Reading a nanobody interface, one replacement at a time

The target is a DUF1858 domain-containing protein from Bacillota, possibly a single domain of it: MMKIIQLNNSLYDICQKHPEVISIMSELGFTHINKPGLLQTAGKVMTIEKGCKMRGIPFDMVAKTFEQHGFTLMED
The starting binder is a nanobody, with residues numbered sequentially along the chain: QVQLQESGGGLVQPGGSLRLSCAASGRTSDSDDYSWFRQAPGKEREFVATAFGDDGSTFYADSVQGRFTVSRDNAKNTVYLQMNSLKPEDTAVYYCAIGNEDDSGQYHLYWGQGTQVTVSS

A model of the two together, with the target as the first chain:
């Protein structure tokens, strides 16, 4: 079964559909994602790429990690 | 029941500074999160910054990172937004919001009425 992340979706929406994304983002260094309010405030208007940029995490490293966890990343 | 009162908005020149305040009253907790949002005419409300209650850490939108600083004074139940190097693009109504989890784990946001910030030469 293929796991698909649409990169233009908000971080909130992605985590609702794939809860394991929360732990993956935290392991990559976006530890604010564990705070109850992050997804409910910033996460509704932020993408994975934007969150990674805010924390200085190279997006190509993030993409590789998600692919290693079985996700296919799609744009548009 | 929580009530939020923003203050400190006004007219300022590009490059200038303003400090917004948001005083919370009613049922509050040190673990509550304080957030700032803004809305320019004809645009959707957008995230600006959050000060998290659990550890005091902060989180900023890219557009304000390095220019705005959020801080809180738990003794006064007040959060501040220090806005430096203001640009015309920062013109908006700024809203304070308080966020908390209820006993069932559901997260709620409560909104202030907003304060106008206008950056114009």
């Amino acid at each position: 079964m293929m796991k698909i992340i649409q990169l233009n979706n908000s971080l909130y929406d992605i985590c609702q559909k794939h809860p394991e994304v929360i732990s993956i983002m935290s392991e990559l260094g976006f530890t604010h994602i564990n705070k109850p309010g992050l997804l409910q405030t910033a996460g509704k208007v932020m993408t994975i790429e934007k969150g990674c940029k805010m924390r200085g995490i190279p997006f190509d490293m993030v993409a590789k990690t998600f692919e290693q966890h079985g996700f296919t990343l799609m744009e548009d | 029941q929580v009530q939020l009162q923003e203050s400190g908005g006004g007219l300022v020149q590009p490059g200038g500074s303003l400090r917004l305040s948001c005083a919370a009253s009613g049922r509050t907790s040190d673990s509550d999160d304080y957030s700032w949002f803004r809305q320019a005419p004809g645009k959707e409300r957008e995230f600006v910054a959050t000060a998290f209650g659990d550890d005091g850490s902060t989180f900023y939108a890219d557009s304000v990172q390095g220019r705005f600083t959020v801080s809180r004074d738990n003794a006064k139940n007040t959060v501040y937004l220090q806005m430096n190097s203001l640009k015309p693009e920062d013109t908006a109504v700024y809203y304070c919001a308080i966020g908390n989890e209820d006993d069932s784990g559901q997260y709620h946001l409560y909104w202030g009425q907003g304060t106008q910030v206008t950056v114009s030469s």

Everything said here about structure and binding comes from computer prediction; none of it has been measured.

1. Problem: In the second binding loop (CDR2), the binder's Phe52 packs against the target's His32, Lys35, Gly37 and Leu38, while its Asp55 forms a salt bridge with the target's Lys35. Can both positions become tyrosine, through F52Y and D55Y? Solution: This candidate is much less likely to bind, by the model, and the start remains the running best. The prediction no longer settles on a trustworthy placement, so no new contacts can be read. Losing the negative charge opposite Lys35 probably hurts, but the two effects can't be separated.

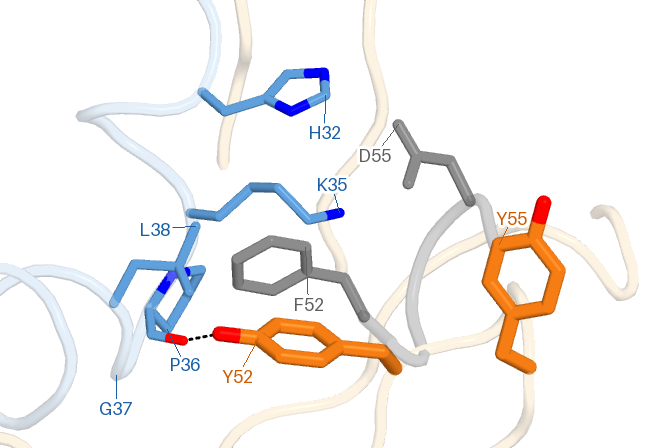
F52Y and D55Y near the target's His32, Lys35, Pro36, Gly37 and Leu38, with the old side chains gray, the new ones orange and the target's residues blue. The close-ups each come from a single predicted structure, whose polar contacts are dashed; only those that persist from model to model count as bonds in the text.

2. Problem: Asp54 and Asp55, neighbors in CDR2, both form salt bridges with the target's Lys35. What if D54H and D55V replace the pair? Solution: Predicted affinity falls sharply, and the running best is unchanged. Again the model gives no reliable pose. A likely reason is electrostatic: two acids facing a lysine become a histidine and an uncharged valine, which leaves Lys35 without its partners.

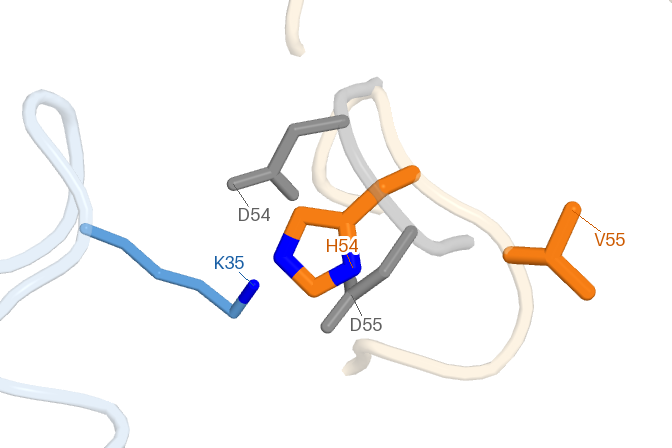
D54H and D55V beside the target's Lys35, with the variant laid onto the earlier design's pose.

3. Problem: Ser35, in the first binding loop (CDR1), makes only slight contact with the target's Thr41. Is there room for a long, positively charged side chain, S35K? Solution: The replacement is predicted to weaken binding greatly, so serine stays. The pose is too uncertain to show where Lys35 of the binder would go. Its length, its charge or both may be unwelcome at this spot.

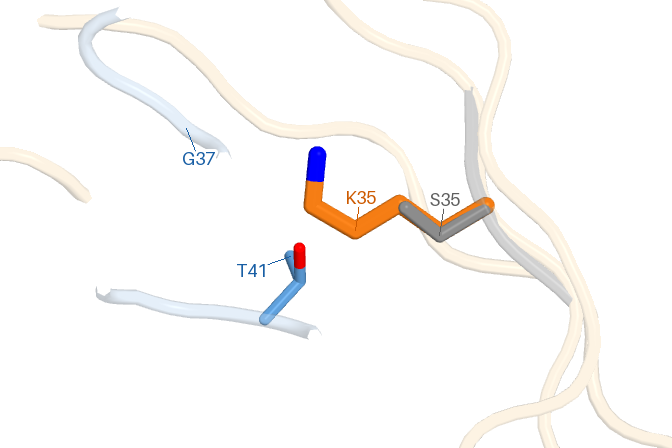
S35K near the target's Gly37 and Thr41, with the variant laid onto the earlier design's pose.

4. Problem: The next candidate joins S35Q, at that same lightly touching position, with F59I in CDR2. Phe59 packs on the target's Phe30, Leu38, Ala42, Met46 and Met54. Would a longer polar group and a smaller greasy one serve as well? Solution: It is less likely to bind, by the model, and is not carried forward. No dependable pose emerges. Isoleucine lacks the broad aromatic face of phenylalanine, which may cost contact, though glutamine could share the blame.

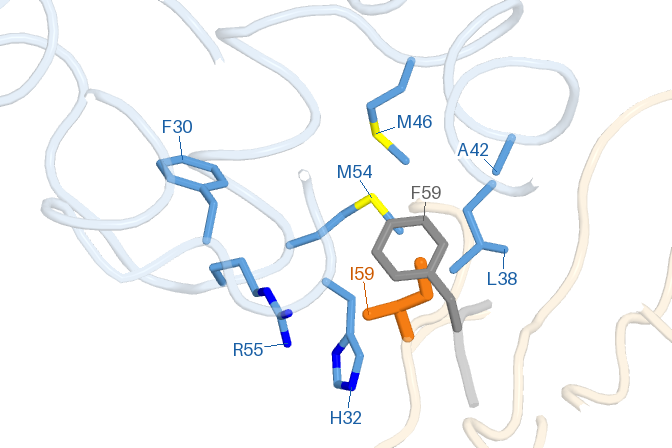
F59I among the target's Phe30, His32, Leu38, Ala42, Met46, Met54 and Arg55.

5. Problem: Ser57, also in CDR2, lightly touches the target's His32 and Lys35. Here S57N accompanies F59V, which trims Phe59 and its wide hydrophobic contact. Does the combination hold? Solution: Predicted affinity falls, and the running best stands. The placement is once more unreliable. Valine is smaller still than isoleucine, so lost hydrophobic contact is a reasonable suspicion, but the contribution of asparagine remains unknown.

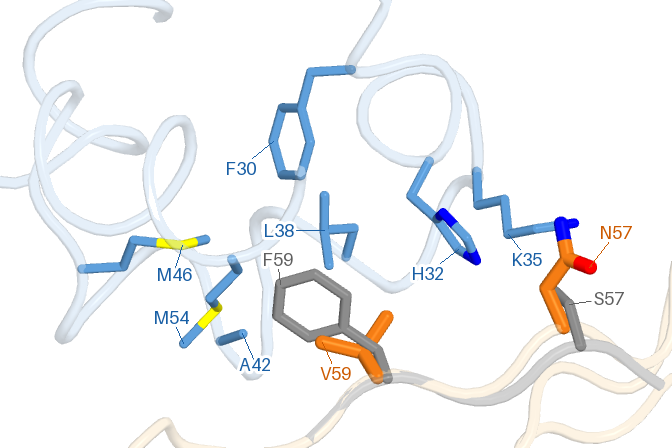
S57N and F59V near the target's Phe30, His32, Lys35, Leu38, Ala42, Met46 and Met54, with the variant laid onto the earlier design's pose.

6. Problem: Ser35 and Ser57 return, each with only faint contact: the first with the target's Thr41, the second with His32 and Lys35. What happens when both become acidic, as S35D and S57D? Solution: This candidate is much more likely to bind, by the model, and both replacements are carried forward. The whole pose shifts. Asp35 now packs on Thr41, while Asp57 hydrogen-bonds to His32 and packs on Met54. Elsewhere, the backbone of Ser31 hydrogen-bonds to the target's Lys35, Asp33 forms a salt bridge with that lysine, and Phe47 reaches Val45. In exchange, Phe52 leaves Lys35 and Gly37, and Asp55 gives up its salt bridge with Lys35. Added negative charge probably suits this basic surface, though the two acids can't be credited separately.

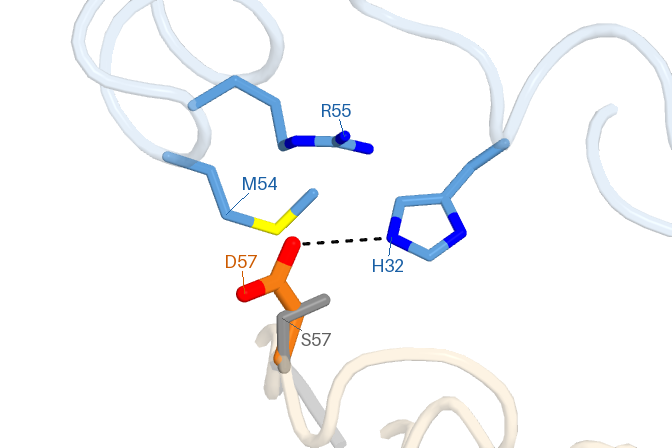
S57D near the target's His32, Met54 and Arg55, with the old binder laid onto the new pose.

7. Problem: Tyr107, in the third binding loop (CDR3), packs on the target's Pro36 and Gly37. Can the much smaller valine of Y107V stand in for it? Solution: Predicted affinity stays about level, so tyrosine is kept. Val107 still packs on Pro36 but no longer on Gly37. The likely lesson is that this edge of the interface needs a modest nonpolar contact more than it needs an aromatic ring.

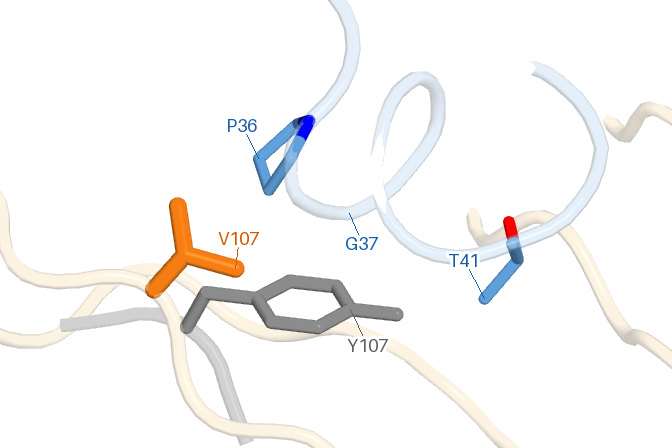
Y107V near the target's Pro36, Gly37 and Thr41.

8. Problem: In the shifted pose, Asp55 hydrogen-bonds to the target's His32 and forms a salt bridge with its Arg55. Would D55H, which trades the acid for an aromatic ring, keep that corner together? Solution: The replacement is predicted to strengthen binding, and His55 joins the running best. It hydrogen-bonds to the target's Arg55 and packs on it, while the binder's Asp57 now also packs on His32. A ring that can both stack and hydrogen-bond may suit arginine here, with Asp57 still nearby to supply negative charge.

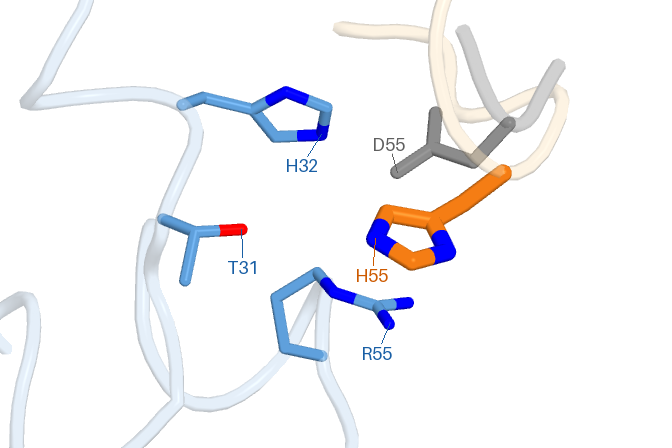
D55H near the target's Thr31, His32 and Arg55.

9. Problem: Asp32, in CDR1, only grazes the target's Lys35, whereas Leu109, in CDR3, packs on Thr41. Can both be pared down, with D32G and L109V? Solution: This candidate is less likely to bind, by the model, and neither replacement is kept. Gly32 and Val109 make no steady contact with the target. The shorter valine probably no longer reaches Thr41, but the loss of an acid near Lys35 may also count.

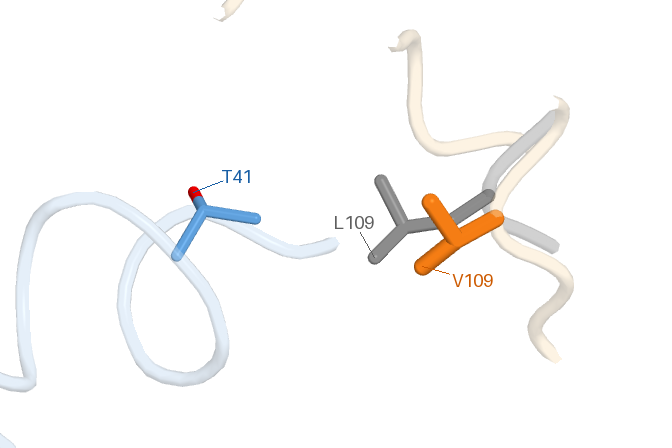
L109V near the target's Thr41.

10. Problem: Asp57 has become a busy residue: it hydrogen-bonds to the target's His32, forms a salt bridge with Arg55, and packs on both of them and on Met54. What follows if D57S restores the original serine while D32I puts a greasy side chain where Asp32 grazes Lys35? Solution: Predicted affinity drops steeply, and the running best stays put. The model can't place this version with confidence. Two negative charges vanish from a site rich in positive ones, which probably matters, though the share of each is unclear.

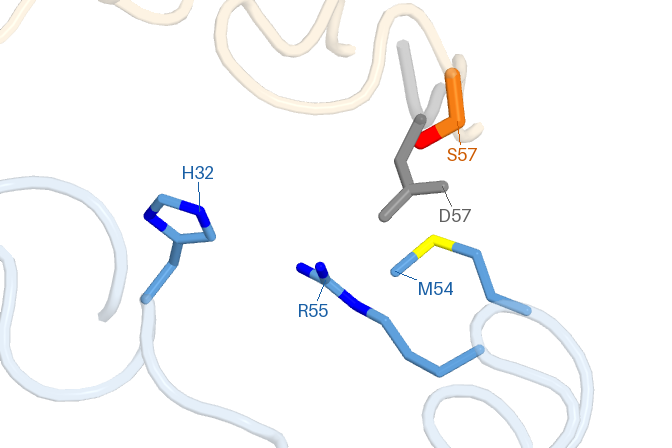
D57S near the target's His32, Met54 and Arg55.

11. Problem: Phe52 now packs on the target's His32, Leu38 and Met54. F52Y adds a single hydroxyl group, this time with no other change. Is that tolerated? Solution: No; it is predicted to weaken binding greatly, and phenylalanine remains. The pose loses its certainty. Because tyrosine keeps the ring, the added polar group is the natural suspect, perhaps poorly accommodated beside Leu38 and Met54.

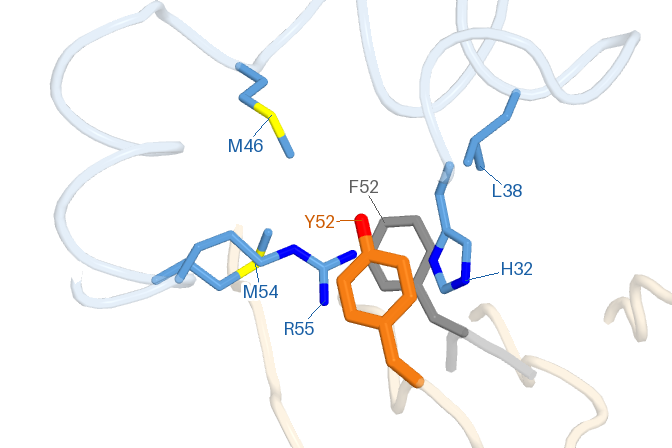
F52Y near the target's His32, Leu38, Met46, Met54 and Arg55.

12. Problem: Phe59 packs on the target's Ala42, Val45, Met46, Lys50 and Met54, and Leu109 packs on Thr41. Could larger aromatic groups, F59W and L109F, fill these places better? Solution: The candidate is much less likely to bind, by the model, and is set aside. No trustworthy pose remains to inspect. Either bulkier side chain may be too large for its surroundings, and the pairing hides which one matters more.

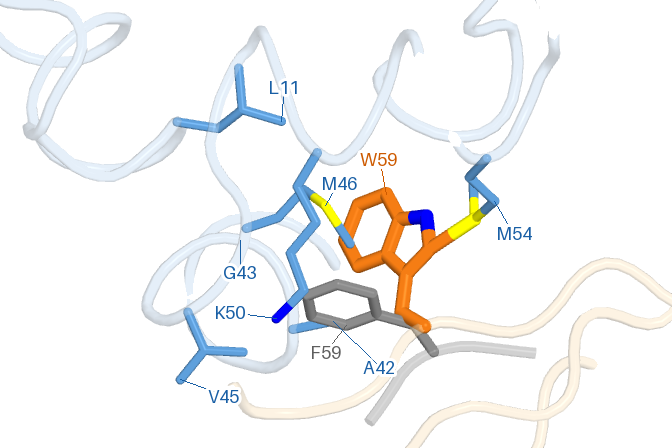
F59W near the target's Leu11, Ala42, Gly43, Val45, Met46, Lys50 and Met54.

13. Problem: Gly99, in CDR3, has no steady contact with the target. G99P is now combined with Y107V, the replacement that made little difference alone, at a position packing on the target's Pro36 and Gly37. Does the pair change anything? Solution: Predicted affinity rises, and both replacements enter the running best. Pro99 packs on Gly37, and Val107 keeps its contact with Pro36. Proline may be making up for the Gly37 contact that tyrosine gave, but G99P was not tested alone, so its separate effect stays open.

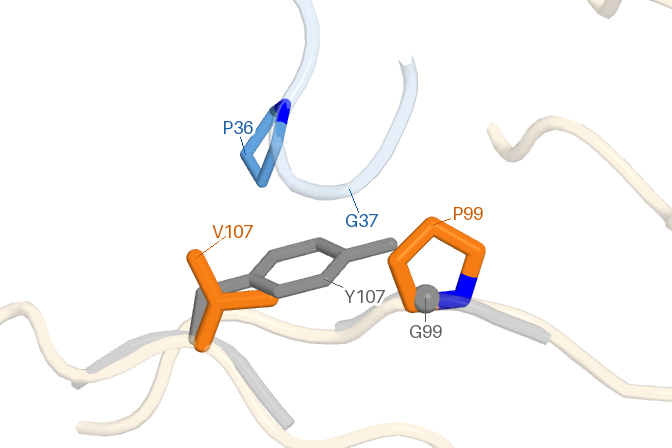
G99P and Y107V near the target's Pro36 and Gly37.

14. Problem: Asp33, in CDR1, forms a salt bridge with the target's Lys35, and Val107 packs on Pro36. What do D33K, a reversal of charge, and V107L, a slightly larger greasy group, do together? Solution: Predicted affinity plunges, and the running best is retained. The pose can't be trusted. Placing a lysine where an acid met Lys35 probably swaps attraction for repulsion, although the leucine was not tested apart from it.

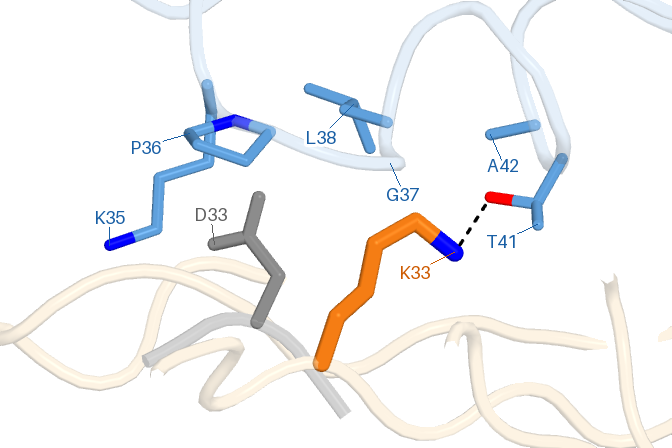
D33K near the target's Lys35, Pro36, Gly37, Leu38, Thr41 and Ala42.

15. Problem: Asp54 forms a salt bridge with the target's Lys35. D54H appears again, now by itself. Can histidine take over? Solution: It is less likely to bind, by the model, so aspartate stays. His54 makes no steady contact with the target, and Phe59 also loses its packing on Met54. The missing negative charge opposite Lys35 is the likeliest cause.

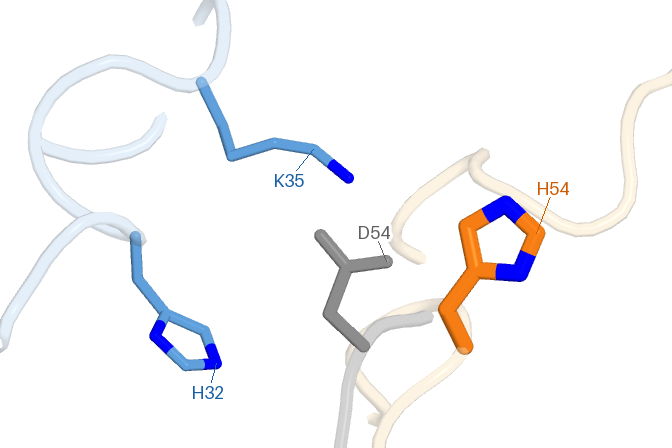
D54H near the target's His32 and Lys35.

16. Problem: Two acids change at once: D33Q, where Asp33 forms a salt bridge with the target's Lys35, and D57H, where Asp57 engages His32, Met54 and Arg55. Can polar but uncharged or weakly basic groups replace them? Solution: The pair is predicted to weaken binding severely and goes no further. Gln33 does find contacts, packing on Lys35 and Leu38 and hydrogen-bonding to Thr41. Asp32 gains a salt bridge with Lys35, and Phe52 packs there too. Yet His57 keeps only its packing on His32, Asp54 loses its salt bridge with Lys35, Phe52 leaves Met54, and the Ser31 backbone hydrogen bond disappears. The new contacts apparently don't repay the lost charge pairing.

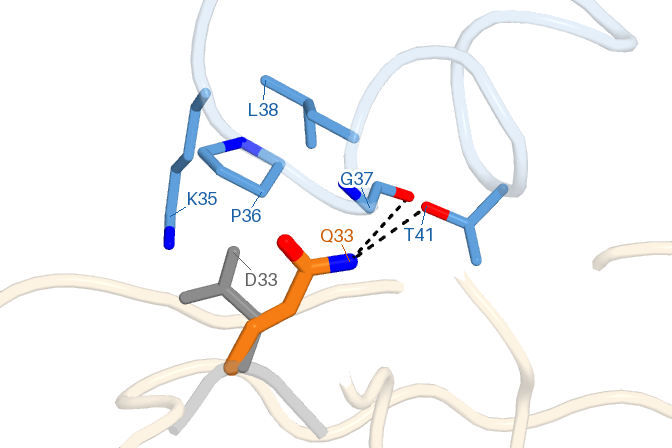
D33Q near the target's Lys35, Pro36, Gly37, Leu38 and Thr41, with the old binder laid onto the new pose.

17. Problem: What if character is exchanged in CDR2, with D57F making the acid greasy and F59R making the greasy residue basic? Asp57 engages His32, Met54 and Arg55 of the target; Phe59 packs on Ala42, Val45, Met46, Lys50 and Met54. Solution: By the model, binding becomes far less likely, and neither replacement is kept. There is no reliable pose. Arginine would bring positive charge close to Lys50 and polarity into a mostly nonpolar patch, a probable mismatch, while Phe57 can't pair with Arg55.

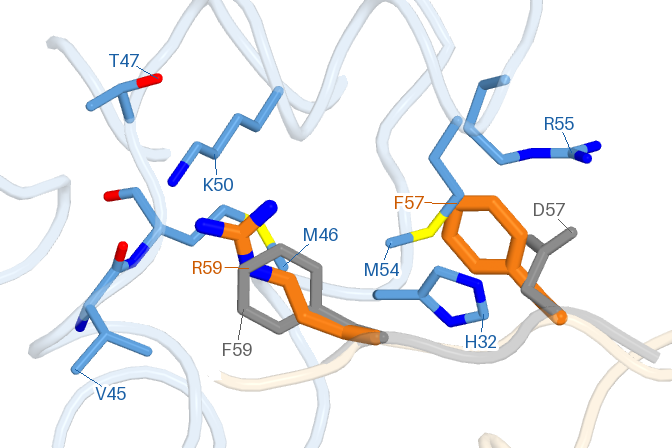
D57F and F59R near the target's His32, Val45, Met46, Thr47, Lys50, Met54 and Arg55, with the variant laid onto the earlier design's pose.

18. Problem: F59L tests Phe59 alone, with a side chain that stays hydrophobic but loses its ring. Is greasiness enough against Ala42, Val45, Met46, Lys50 and Met54? Solution: Not fully: predicted affinity falls, and phenylalanine stays. Leu59 still packs on Ala42, Met46 and Met54 but no longer on Val45 or Lys50. The smaller side chain probably covers less of the patch.

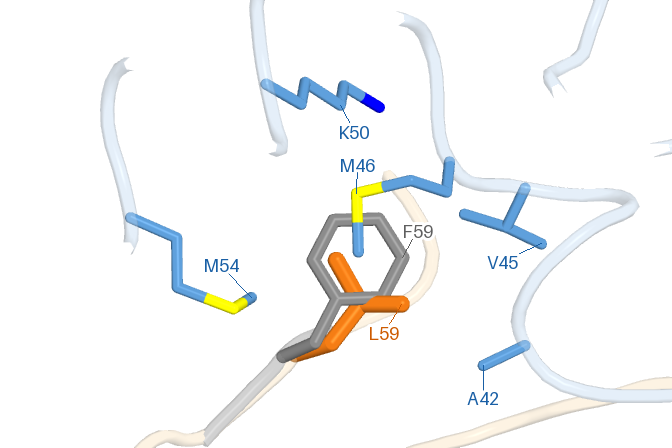
F59L near the target's Ala42, Val45, Met46, Lys50 and Met54.

The overall best is the running best from trial 13, carrying S35D, D55H, S57D, G99P and Y107V, and it is much more likely to bind than the start, by the model: QVQLQESGGGLVQPGGSLRLSCAASGRTSDSDDYDWFRQAPGKEREFVATAFGDHGDTFYADSVQGRFTVSRDNAKNTVYLQMNSLKPEDTAVYYCAIPNEDDSGQVHLYWGQGTQVTVSS

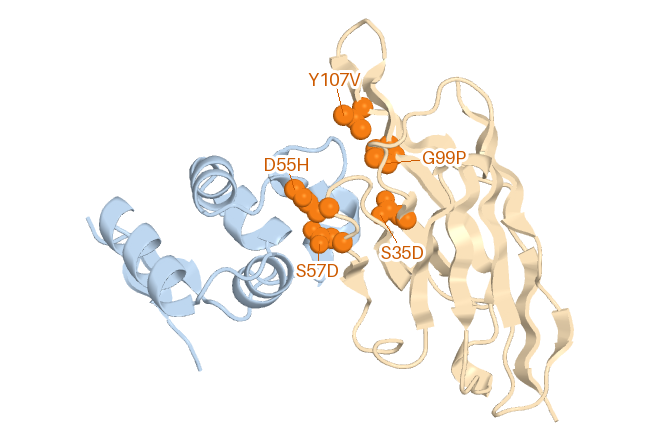
The whole final complex, with the target pale blue, the binder pale orange and the side chains that differ from the start shown as orange spheres.

What this target wants from a binder

The predictions favor acids facing the target's basic residues. Asp33 and Asp54 pair with Lys35, and Asp57 pairs with Arg55 while also reaching His32. Replacing Asp54 alone lowers predicted affinity; the evidence for Asp33 and Asp57 comes from paired changes. Acid is not a rule for every position, though: His55 is favored over aspartate once Asp57 is present. At position 35, aspartate arrived with a large predicted gain, shared with S57D, while lysine did poorly alone and glutamine did poorly in company.

They also favor a phenylalanine at 52, against His32, Leu38 and Met54, and another at 59, against Ala42, Val45, Met46, Lys50 and Met54. Even tyrosine fails at 52. At 59, leucine alone is worse, and isoleucine, valine, tryptophan and arginine all appear in weaker candidates. Leu109, against Thr41, seems best left alone, though both of its replacements came with a partner.

The CDR3 edge near Pro36 and Gly37 is more forgiving: valine matches tyrosine at 107, and proline at 99 accompanies a gain. The things to avoid are added positive charge near Lys35 or Lys50, lost acids, and polar or poorly sized groups in the hydrophobic patch.